# Substitutions in a nanobody against an aphid THAP-domain protein

The target was a THAP-type domain-containing protein from Macrosiphum euphorbiae.

Target sequence: MPSNNCAVIGCDTKYTDKHIIRHRFPKDEETCGVWVQKSGNNNLLNKSPLQIFNYYIICEKHFDASCSTPGFKKLIRGSIPTLNLPGYSSGYSLAKKKKSN

Starting nanobody, numbered sequentially along the chain: DVQLVESGGGLVQPGGSLRLSCAASESISRFFLMAWYRQGPGEQRELVAVIFSDGNTIYADSVKGRFTISRDNAKNMVYLLMSNLRPEDTAVYYCNRLASSPWGQGTQVTVSS

Computed backbone of the complex, before any changes:
């Protein structure tokens, strides 16, 4: 069973949030690779597409509404995450104290 | 099935350089990512470097600043330029699209005096 934790680095969705739809990674290598890059989660690069499919999810907030099927429970085939991804520069300035490590 | 053949390994002294090559049987422009992995004696295989189709790269911390991954779509080649090699870089190096079976034969890099 995959984790309820969103794989996207920096995502603030709590694993206990029952109202958030969570999507498994696709099994095919190419689309899986796209999701891995978009997630910013470099630990996934050491895992096979099947391992990623089995254990990881990306929550719905990272997909444009046009990616959803009626009822908003399943993604249209070939959908990729595009919203609220790592590297988004929305004014969250980096504090200097992280440099100390 | 896409065949990936690694080459360019060898014996090199500490501080030396090598360039590894990965030849693909199909156009690599079709692949979203290509990566180098390595496996030292008695160790698990680990990620070394990734290059994505948009040109972005990721490096393991242990090799950052010393290794450079690149790709040549016209020649269907992926390269790993290794500089300032250390004994701990000794491993069999593999290329792949993601950490997927099957793996190729790899190319041995040995860094020793």
């Amino acid at each position: 069973m995959p984790s309820n934790n969103c794989a996207v680095i920096g995502c603030d969705t709590k694993y206990t949030d029952k109202h958030i739809i969570r999507h498994r990674f696709p099994k095919d290598e190419e689309t899986c690779g796209v999701w891995v890059q978009k997630s910013g989660n470099n630990n996934l690069l050491n895992k096979s597409p099947l391992q990623i499919f089995n254990y990881y999810i990306i929550c719905e907030k990272h997909f444009d509404a046009s990616c959803s099927t009626p009822g908003f429970k399943k993604l249209i085939r070939g959908s990729i995450p595009t919203l609220n991804l790592p590297g988004y520069s929305s004014g969250y300035s980096l504090a200097k104290k992280k440099k100390s490590n | 099935d896409v065949q990936l053949v690694e080459s360019g390994g060898g014996l090199v002294q500490p501080g030396g350089s090598l360039r590894l090559s990965c030849a693909a049987s199909e156009s690599i422009s079709r692949f979203f990512l290509m990566a180098w992995y390595r496996q030292g004696p008695g160790e698990q295989r680990e990620l070394v470097a990734v290059i994505f189709s948009d040109g972005n790269t990721i490096y393991a911390d242990s090799v950052k600043g010393r290794f450079t991954i690149s790709r040549d779509n016209a020649k269907n080649m992926v390269y790993l330029l290794m500089s300032n090699l250390r004994p701990e870089d000794t491993a069999v190096y593999y290329c792949n699209r993601l950490a997927s079976s099957p793996w190729g034969q790899g190319t041995q890099v040995t860094v020793s005096s």

All structures and binding effects described here were predicted by computer, and none was measured in a laboratory.

## CDR1 and the neighbouring loops

The first mutant combined F32V, L33F, D54I and S100D, and was predicted to bind far worse than the starting design. In that parent, the nanobody's Phe32 lay against the target's Gly33, Val34 and Gln37, while Asp54 and Ser100 hydrogen-bonded to the target's Gln37 and Glu29, respectively. A smaller side chain at 32, a nonpolar one at 54 and a negative charge near a glutamate could each have hurt. The mutant had no reliable pose to distinguish these possibilities.

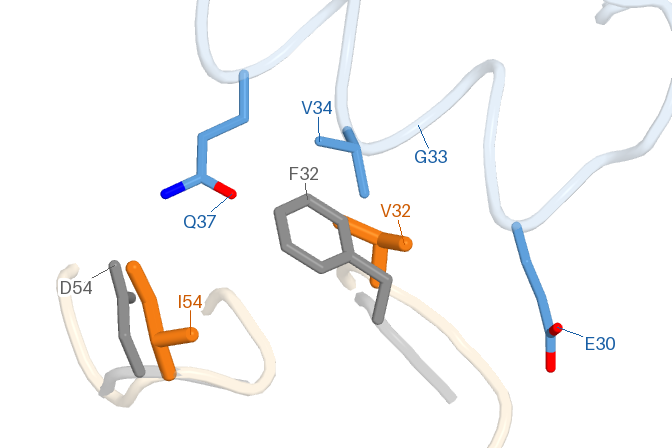
F32V and D54I near the target's Glu30, Gly33, Val34 and Gln37, with old side chains in gray, new ones in orange and target residues in blue. Throughout, dashed lines are the polar contacts of just the one model drawn; the description keeps to bonds found in a majority of the models.

F32H on its own was predicted to bind better, and became the parent. Histidine covered the same three target residues as phenylalanine and added a hydrogen bond to Gln37. The pose shifted, costing the nanobody both its links to the target's Glu30 and the bond from Ser100 to Glu29, while Ala99 gained contact with the target's Asn46. A ring that could both pack and hydrogen-bond apparently outweighed those losses.

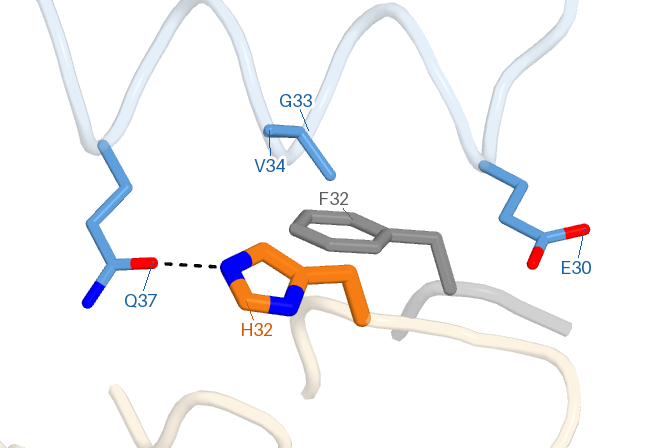
F32H beside the target's Glu30, Gly33, Val34 and Gln37.

Pairing F52N in CDR2 with A99S in CDR3 gave much worse predicted binding. Each new side chain made a hydrogen bond, Asn52 to the target's Gln37 and Ser99 to the backbone of its Asn46. However, the nanobody's Asp54 lost its bond to Gln37, and His32 stopped packing there. Removing the phenylalanine ring may have unsettled the group around Gln37, although neither substitution was tested alone.

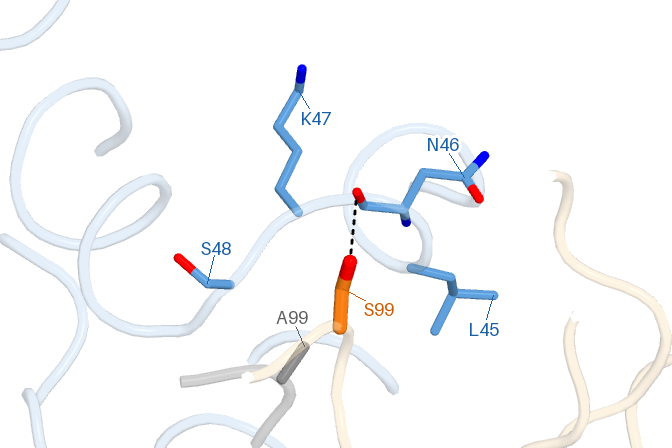
A99S next to the target's Leu45, Asn46, Lys47 and Ser48.

A mutant carrying L33M, R97F, L98I and A99S was predicted to bind worse. Phe97 still touched the target's Glu29 but could not replace arginine's salt bridge. Met33 picked up the target's Leu45, whereas Ile98 left it for Glu29, and Ser99 no longer packed against Asn46. Leaving a carboxylate beside a nonpolar ring was one plausible cost among several.

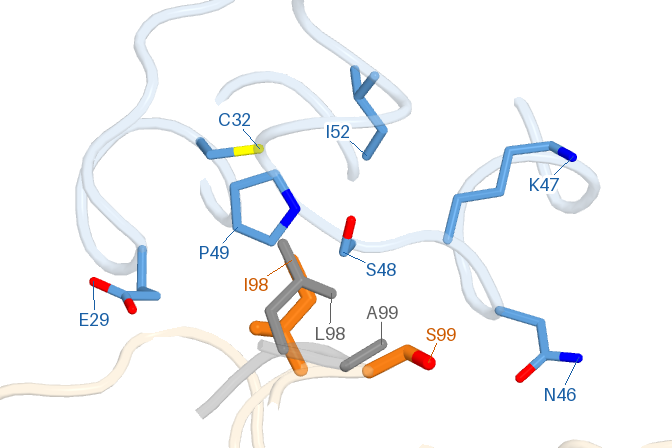
L98I and A99S among target residues including Glu29, Asn46, Lys47 and Pro49.

With L33M, F52Y, D54N and S100D, predicted binding fell far below the parent's. Both Phe52 and Asp54 had contacted the target's Gln37, and the substitutions added a hydroxyl to one and removed the charge from the other. Asp100 again risked repulsion from the target's Glu29. No dependable pose emerged, so the cause stayed open.

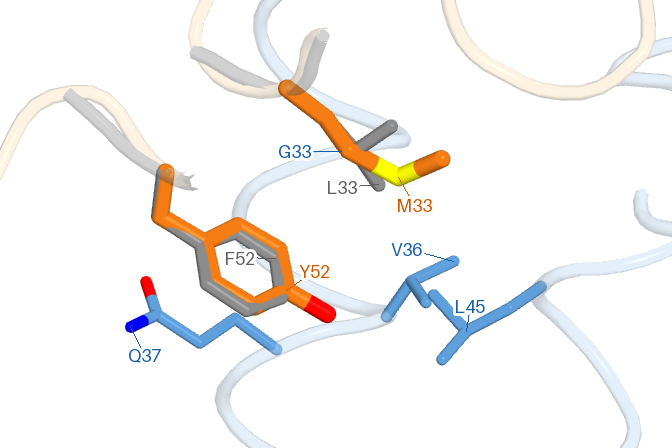
F52Y and L33M near the target's Gly33, Val36, Gln37 and Leu45, with the mutant laid onto the parent's pose.

## Nonpolar contacts and the target's Asn46 loop

L33I together with L98M was predicted to bind better, and both were carried forward. The nanobody's Leu33 had only grazed the target, but Ile33 settled against its Gly33 and Val36. Met98 kept leucine's contact with the target's Pro49 and exchanged Leu45 for Gly33, while a shift in pose brought the nanobody's Phe31 against Glu29. Glycine leaves a helix surface exposed, and the two new side chains probably filled that space more snugly. Their separate contributions were unknown.

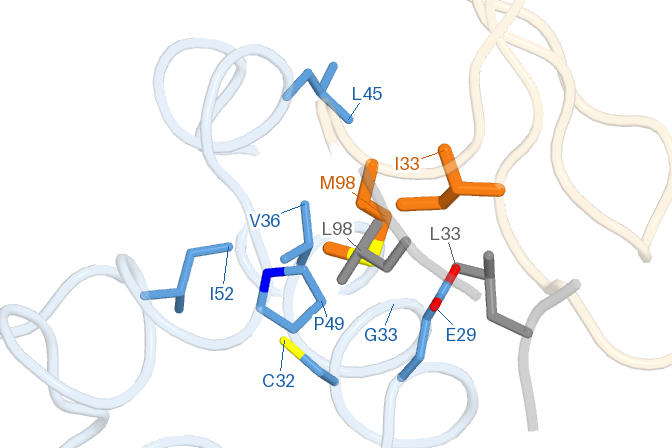
L98M and L33I among target residues including Glu29, Gly33, Val36, Leu45 and Pro49.

The combination of R30S, F52I, M98V and S100G was predicted to bind much worse. The nanobody's Arg30 and Ser100 had hardly touched the target, whereas Phe52 and Met98 had packed against its Gln37 and its Gly33 and Pro49, respectively. Shortening those two side chains seemed the likelier problem, but the model found no convincing pose to support that reading.

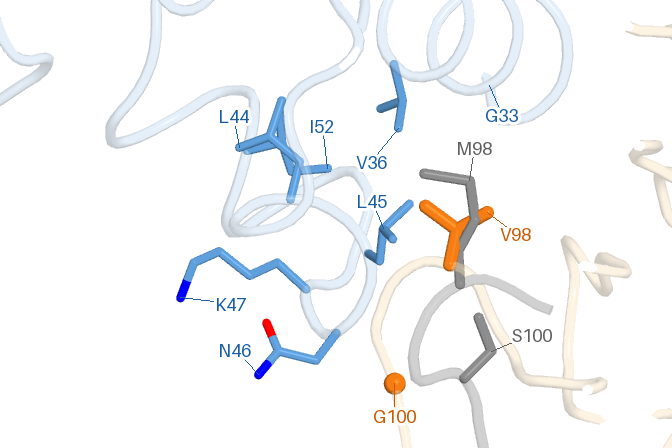
M98V and S100G with target residues including Gly33, Val36, Leu45, Asn46 and Ile52.

I58V with A99R left predicted binding about the same, so the parent was retained. Val58 contacted the target's Leu45 where isoleucine had touched Asn42, and Arg99 added a hydrogen bond to the target's Asn46. In the shifted pose, framework Leu47 gained packing against Asn46, but framework Tyr37 lost both its own contact there and its bond to the Leu45 backbone. Gains and losses seemed to cancel.

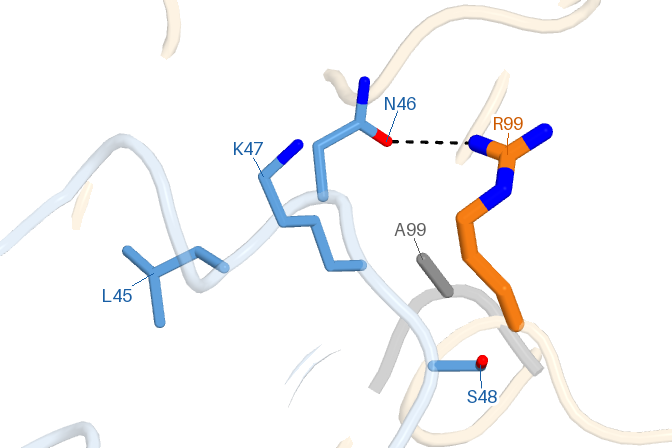
A99R beside the target's Leu45, Asn46, Lys47 and Ser48.

At the same positions, I58W and A99V also made little difference to predicted binding. The large Trp58 spanned the target's Asn42 and Leu45 and hydrogen-bonded to Asn42, while Val99 kept alanine's contacts. The nanobody's Tyr37 again lost its interactions. Position 58 appeared to accept very different sizes without a net benefit.

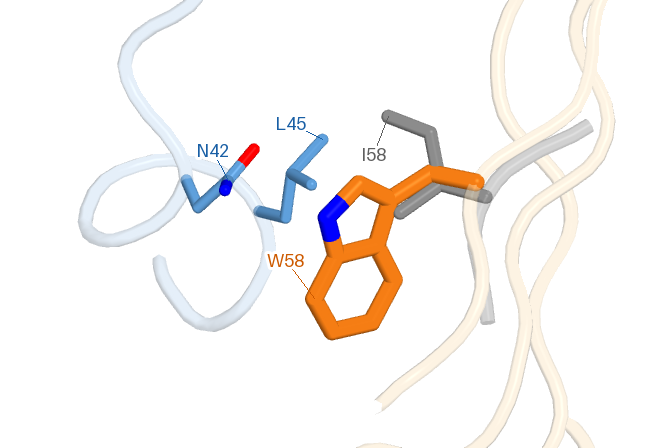
I58W against the target's Asn42 and Leu45.

A mutant with S53L, I58V, R97H and A99R was predicted to bind better and became the parent. His97 replaced arginine's salt bridge to the target's Glu29 with a hydrogen bond, and Met98 also reached that glutamate as the pose shifted. Arg99 bonded to both the backbone and side chain of the target's Asn46, Val58 touched Leu45, and the nanobody's Tyr37 again let go. Because I58V and A99R had been neutral as a pair, the gain probably needed R97H, S53L or both. His97 offered the more direct explanation, since position 53 made no steady target contact before or after.

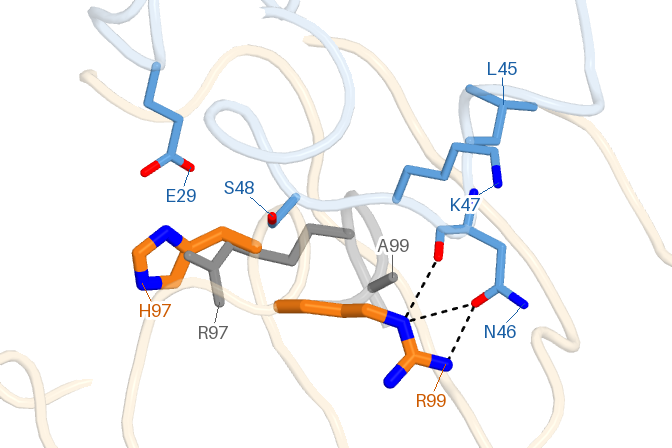
A99R and R97H with the target's Glu29, Leu45, Asn46, Lys47 and Ser48.

## CDR1 along the target's Glu29 helix

R30L alone was predicted to bind about as well as the parent and was not kept. Both arginine and leucine only brushed the target's Glu30, although a shift in pose let the nanobody's Arg99 touch Lys47. The positive charge at position 30 apparently contributed little, despite the nearby acid.

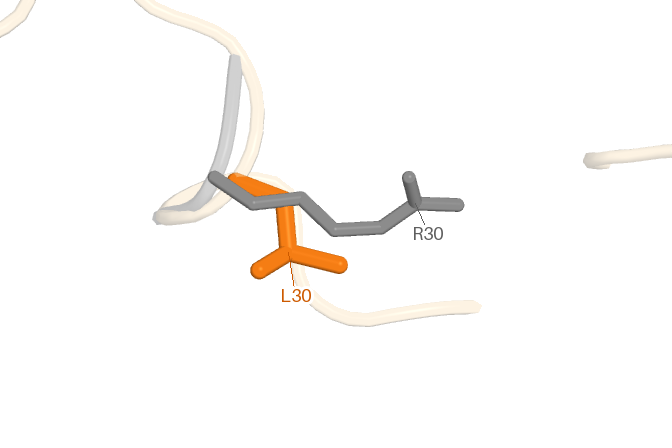
R30L, with no target residue close enough to be drawn.

Predicted binding was worse with F31P and I33R. Arg33 kept isoleucine's packing, formed a salt bridge with the target's Glu29 and reached the backbones of its Leu44, Leu45 and Lys47. Yet Pro31 largely gave up phenylalanine's contact with Glu29, the nanobody's His97 lost that residue too, and Met98 came off the target's Gly33. The new polar bonds may not have repaid the cost of burying arginine and displacing its neighbours. Proline could also have distorted the loop.

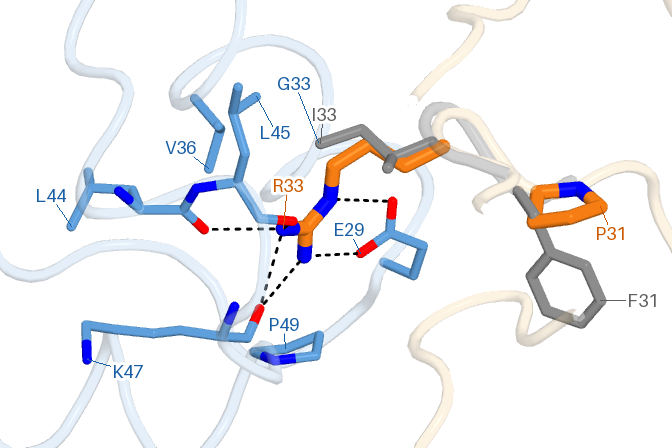
I33R and F31P near the target's Glu29, Gly33, Val36, Leu44, Leu45 and Lys47, with the parent laid onto the new pose.

R30A plus F31L produced no clear change in predicted binding. Ala30 stayed at the fringe of the target's Glu30, and Leu31 made only glancing contact with Glu29 in a shifted pose. The packing of Phe31 therefore looked dispensable, which suggested that its loss alone had not caused the previous mutant's decline.

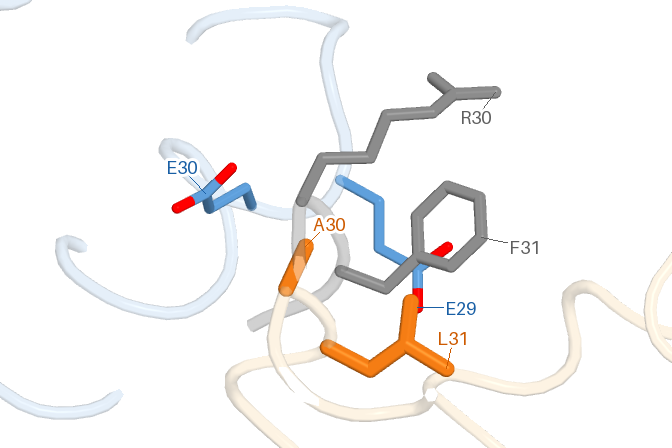
F31L and R30A near the target's Glu29 and Glu30.

The mutant with R30K and H32L was predicted to bind worse. Leu32 still covered the target's Gly33, Val34 and Gln37, but could not make histidine's hydrogen bond to Gln37. Lys30 had no steady contact, and extra packing by the nanobody's Arg99 did not compensate. Given the tolerance at position 30 and the earlier F32H result, losing the histidine was the likely cause.

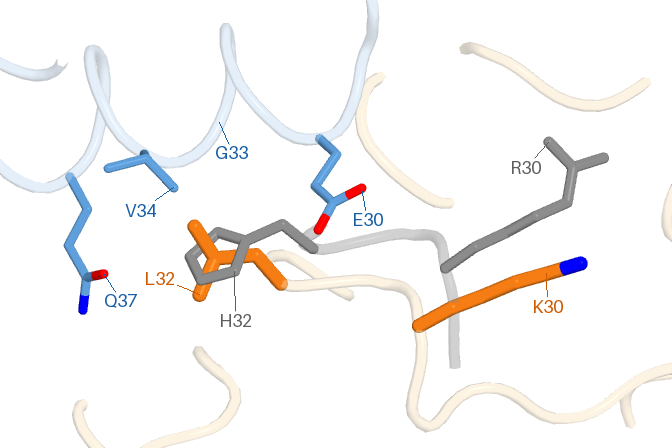
H32L and R30K beside the target's Glu30, Gly33, Val34 and Gln37.

## Polar contacts across the three loops

H97G and R99N, both in CDR3, worsened predicted binding. Glycine had no side chain to bond with the target's Glu29, and the shorter Asn99 lost arginine's bonds to Asn46, merely skimming Ser48. The pose moved, and the nanobody's Met98 left the target's Gly33. The loop seemed to have loosened on both sides of the methionine.

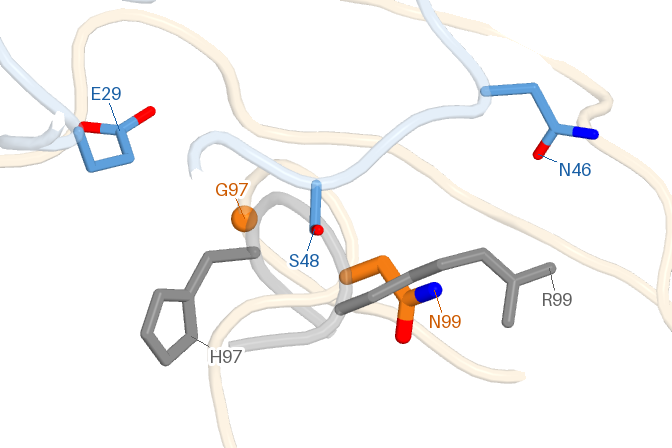
R99N and H97G with the target's Glu29, Asn46 and Ser48.

D54S combined with M98N was predicted to bind far worse, and the nanobody adopted a different pose. Ser54 bonded to the target's Glu29 instead of Gln37. Asn98 lost methionine's packing against Glu29, Gly33 and Pro49, and only grazed Asn42 and Leu45. A short polar side chain plausibly suited that largely nonpolar patch poorly, but this pair could not separate the two effects.

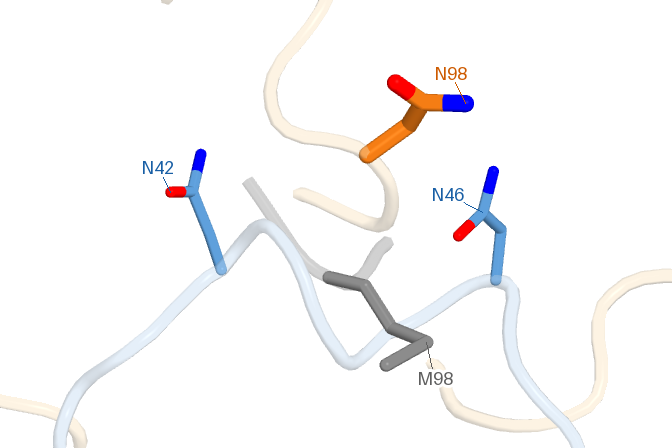
M98N near the target's Asn42 and Asn46, with the parent laid onto the new pose.

D54S by itself was also predicted to bind far worse. The pose shifted, but serine still hydrogen-bonded to the target's Gln37, so the contacts did not explain the size of the drop. Aspartate's charge or geometry may have mattered, consistent with the poor predictions for mutants carrying isoleucine or asparagine there. This substitution could also have accounted for the preceding result without any harm from M98N.

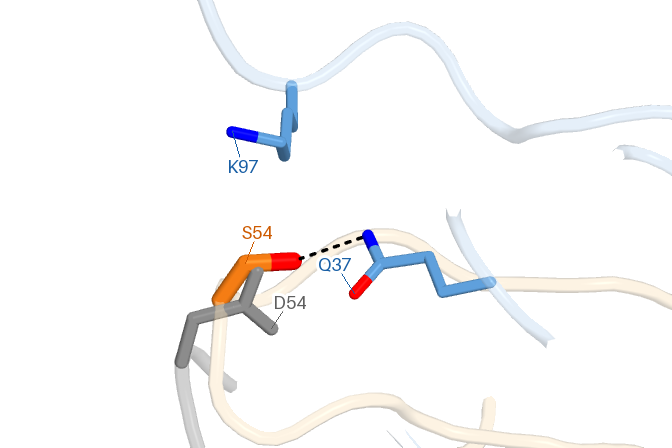
D54S with the target's Gln37 and Lys97.

F31H with Y59L was predicted to bind much like the parent, which was retained. His31 traded phenylalanine's packing against the target's Glu29 for a hydrogen bond, and position 59 in CDR2 made no steady target contact with either side chain. Unlike its neighbour at 32, position 31 showed no evident benefit from histidine.

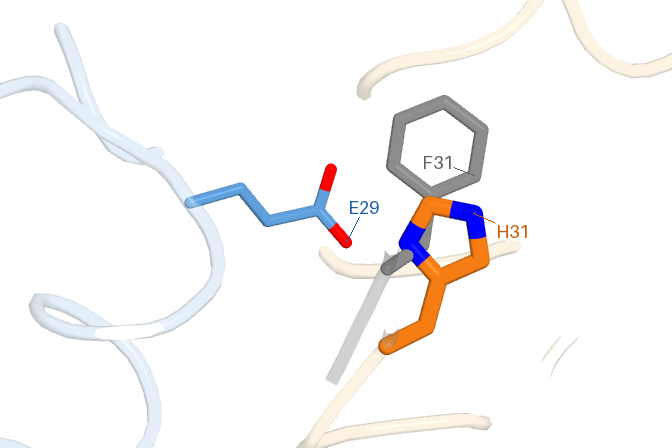
F31H beside the target's Glu29.

## The interface as a whole

The best design carried F32H, L33I, S53L, I58V, R97H, L98M and A99R. It was predicted to bind far better than the starting nanobody, and its interface was modelled with confidence.

Final sequence: DVQLVESGGGLVQPGGSLRLSCAASESISRFHIMAWYRQGPGEQRELVAVIFLDGNTVYADSVKGRFTISRDNAKNMVYLLMSNLRPEDTAVYYCNHMRSSPWGQGTQVTVSS

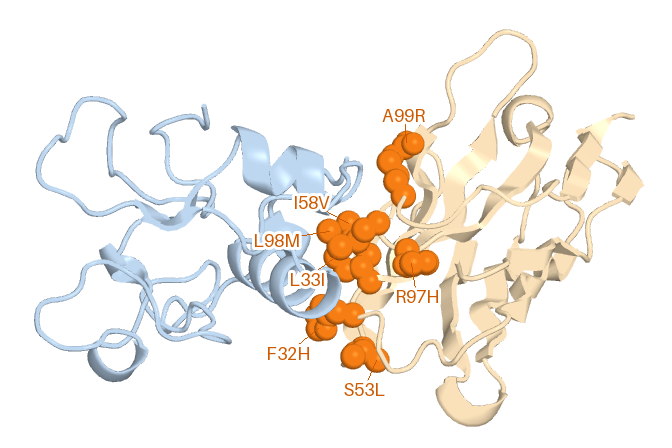
The whole final complex, with the target in pale blue, the nanobody in pale orange and side chains that differ from the start as orange spheres.

Around the target's Gln37, the predictions favored a nanobody with histidine at 32 to pack and hydrogen-bond, aspartate at 54, and phenylalanine at 52. Single substitutions supported the first two, while Phe52 was only replaced alongside other changes.

They also favored nonpolar packing from Ile33 and Met98 over the target's Gly33, Val36 and Pro49, with the nanobody's Leu47, Val50, Phe52 and Val58 gathered around the target's Leu45. On either side of Met98, the preferred design had polar partners: His97 for the target's Glu29 and Arg99 for its Asn46, though arginine showed no separate benefit. Nanobody positions 30, 31 and 58 were more forgiving.

The predictions argued most directly against replacing Asp54, even with a serine that kept the hydrogen bond. More tentatively, they disfavored a purely nonpolar side chain at 32, arginine at 33, phenylalanine or glycine at 97, shorter side chains at 98, and aspartate at 100. Added hydrogen bonds did not reliably improve predicted binding when they came at the expense of existing contacts.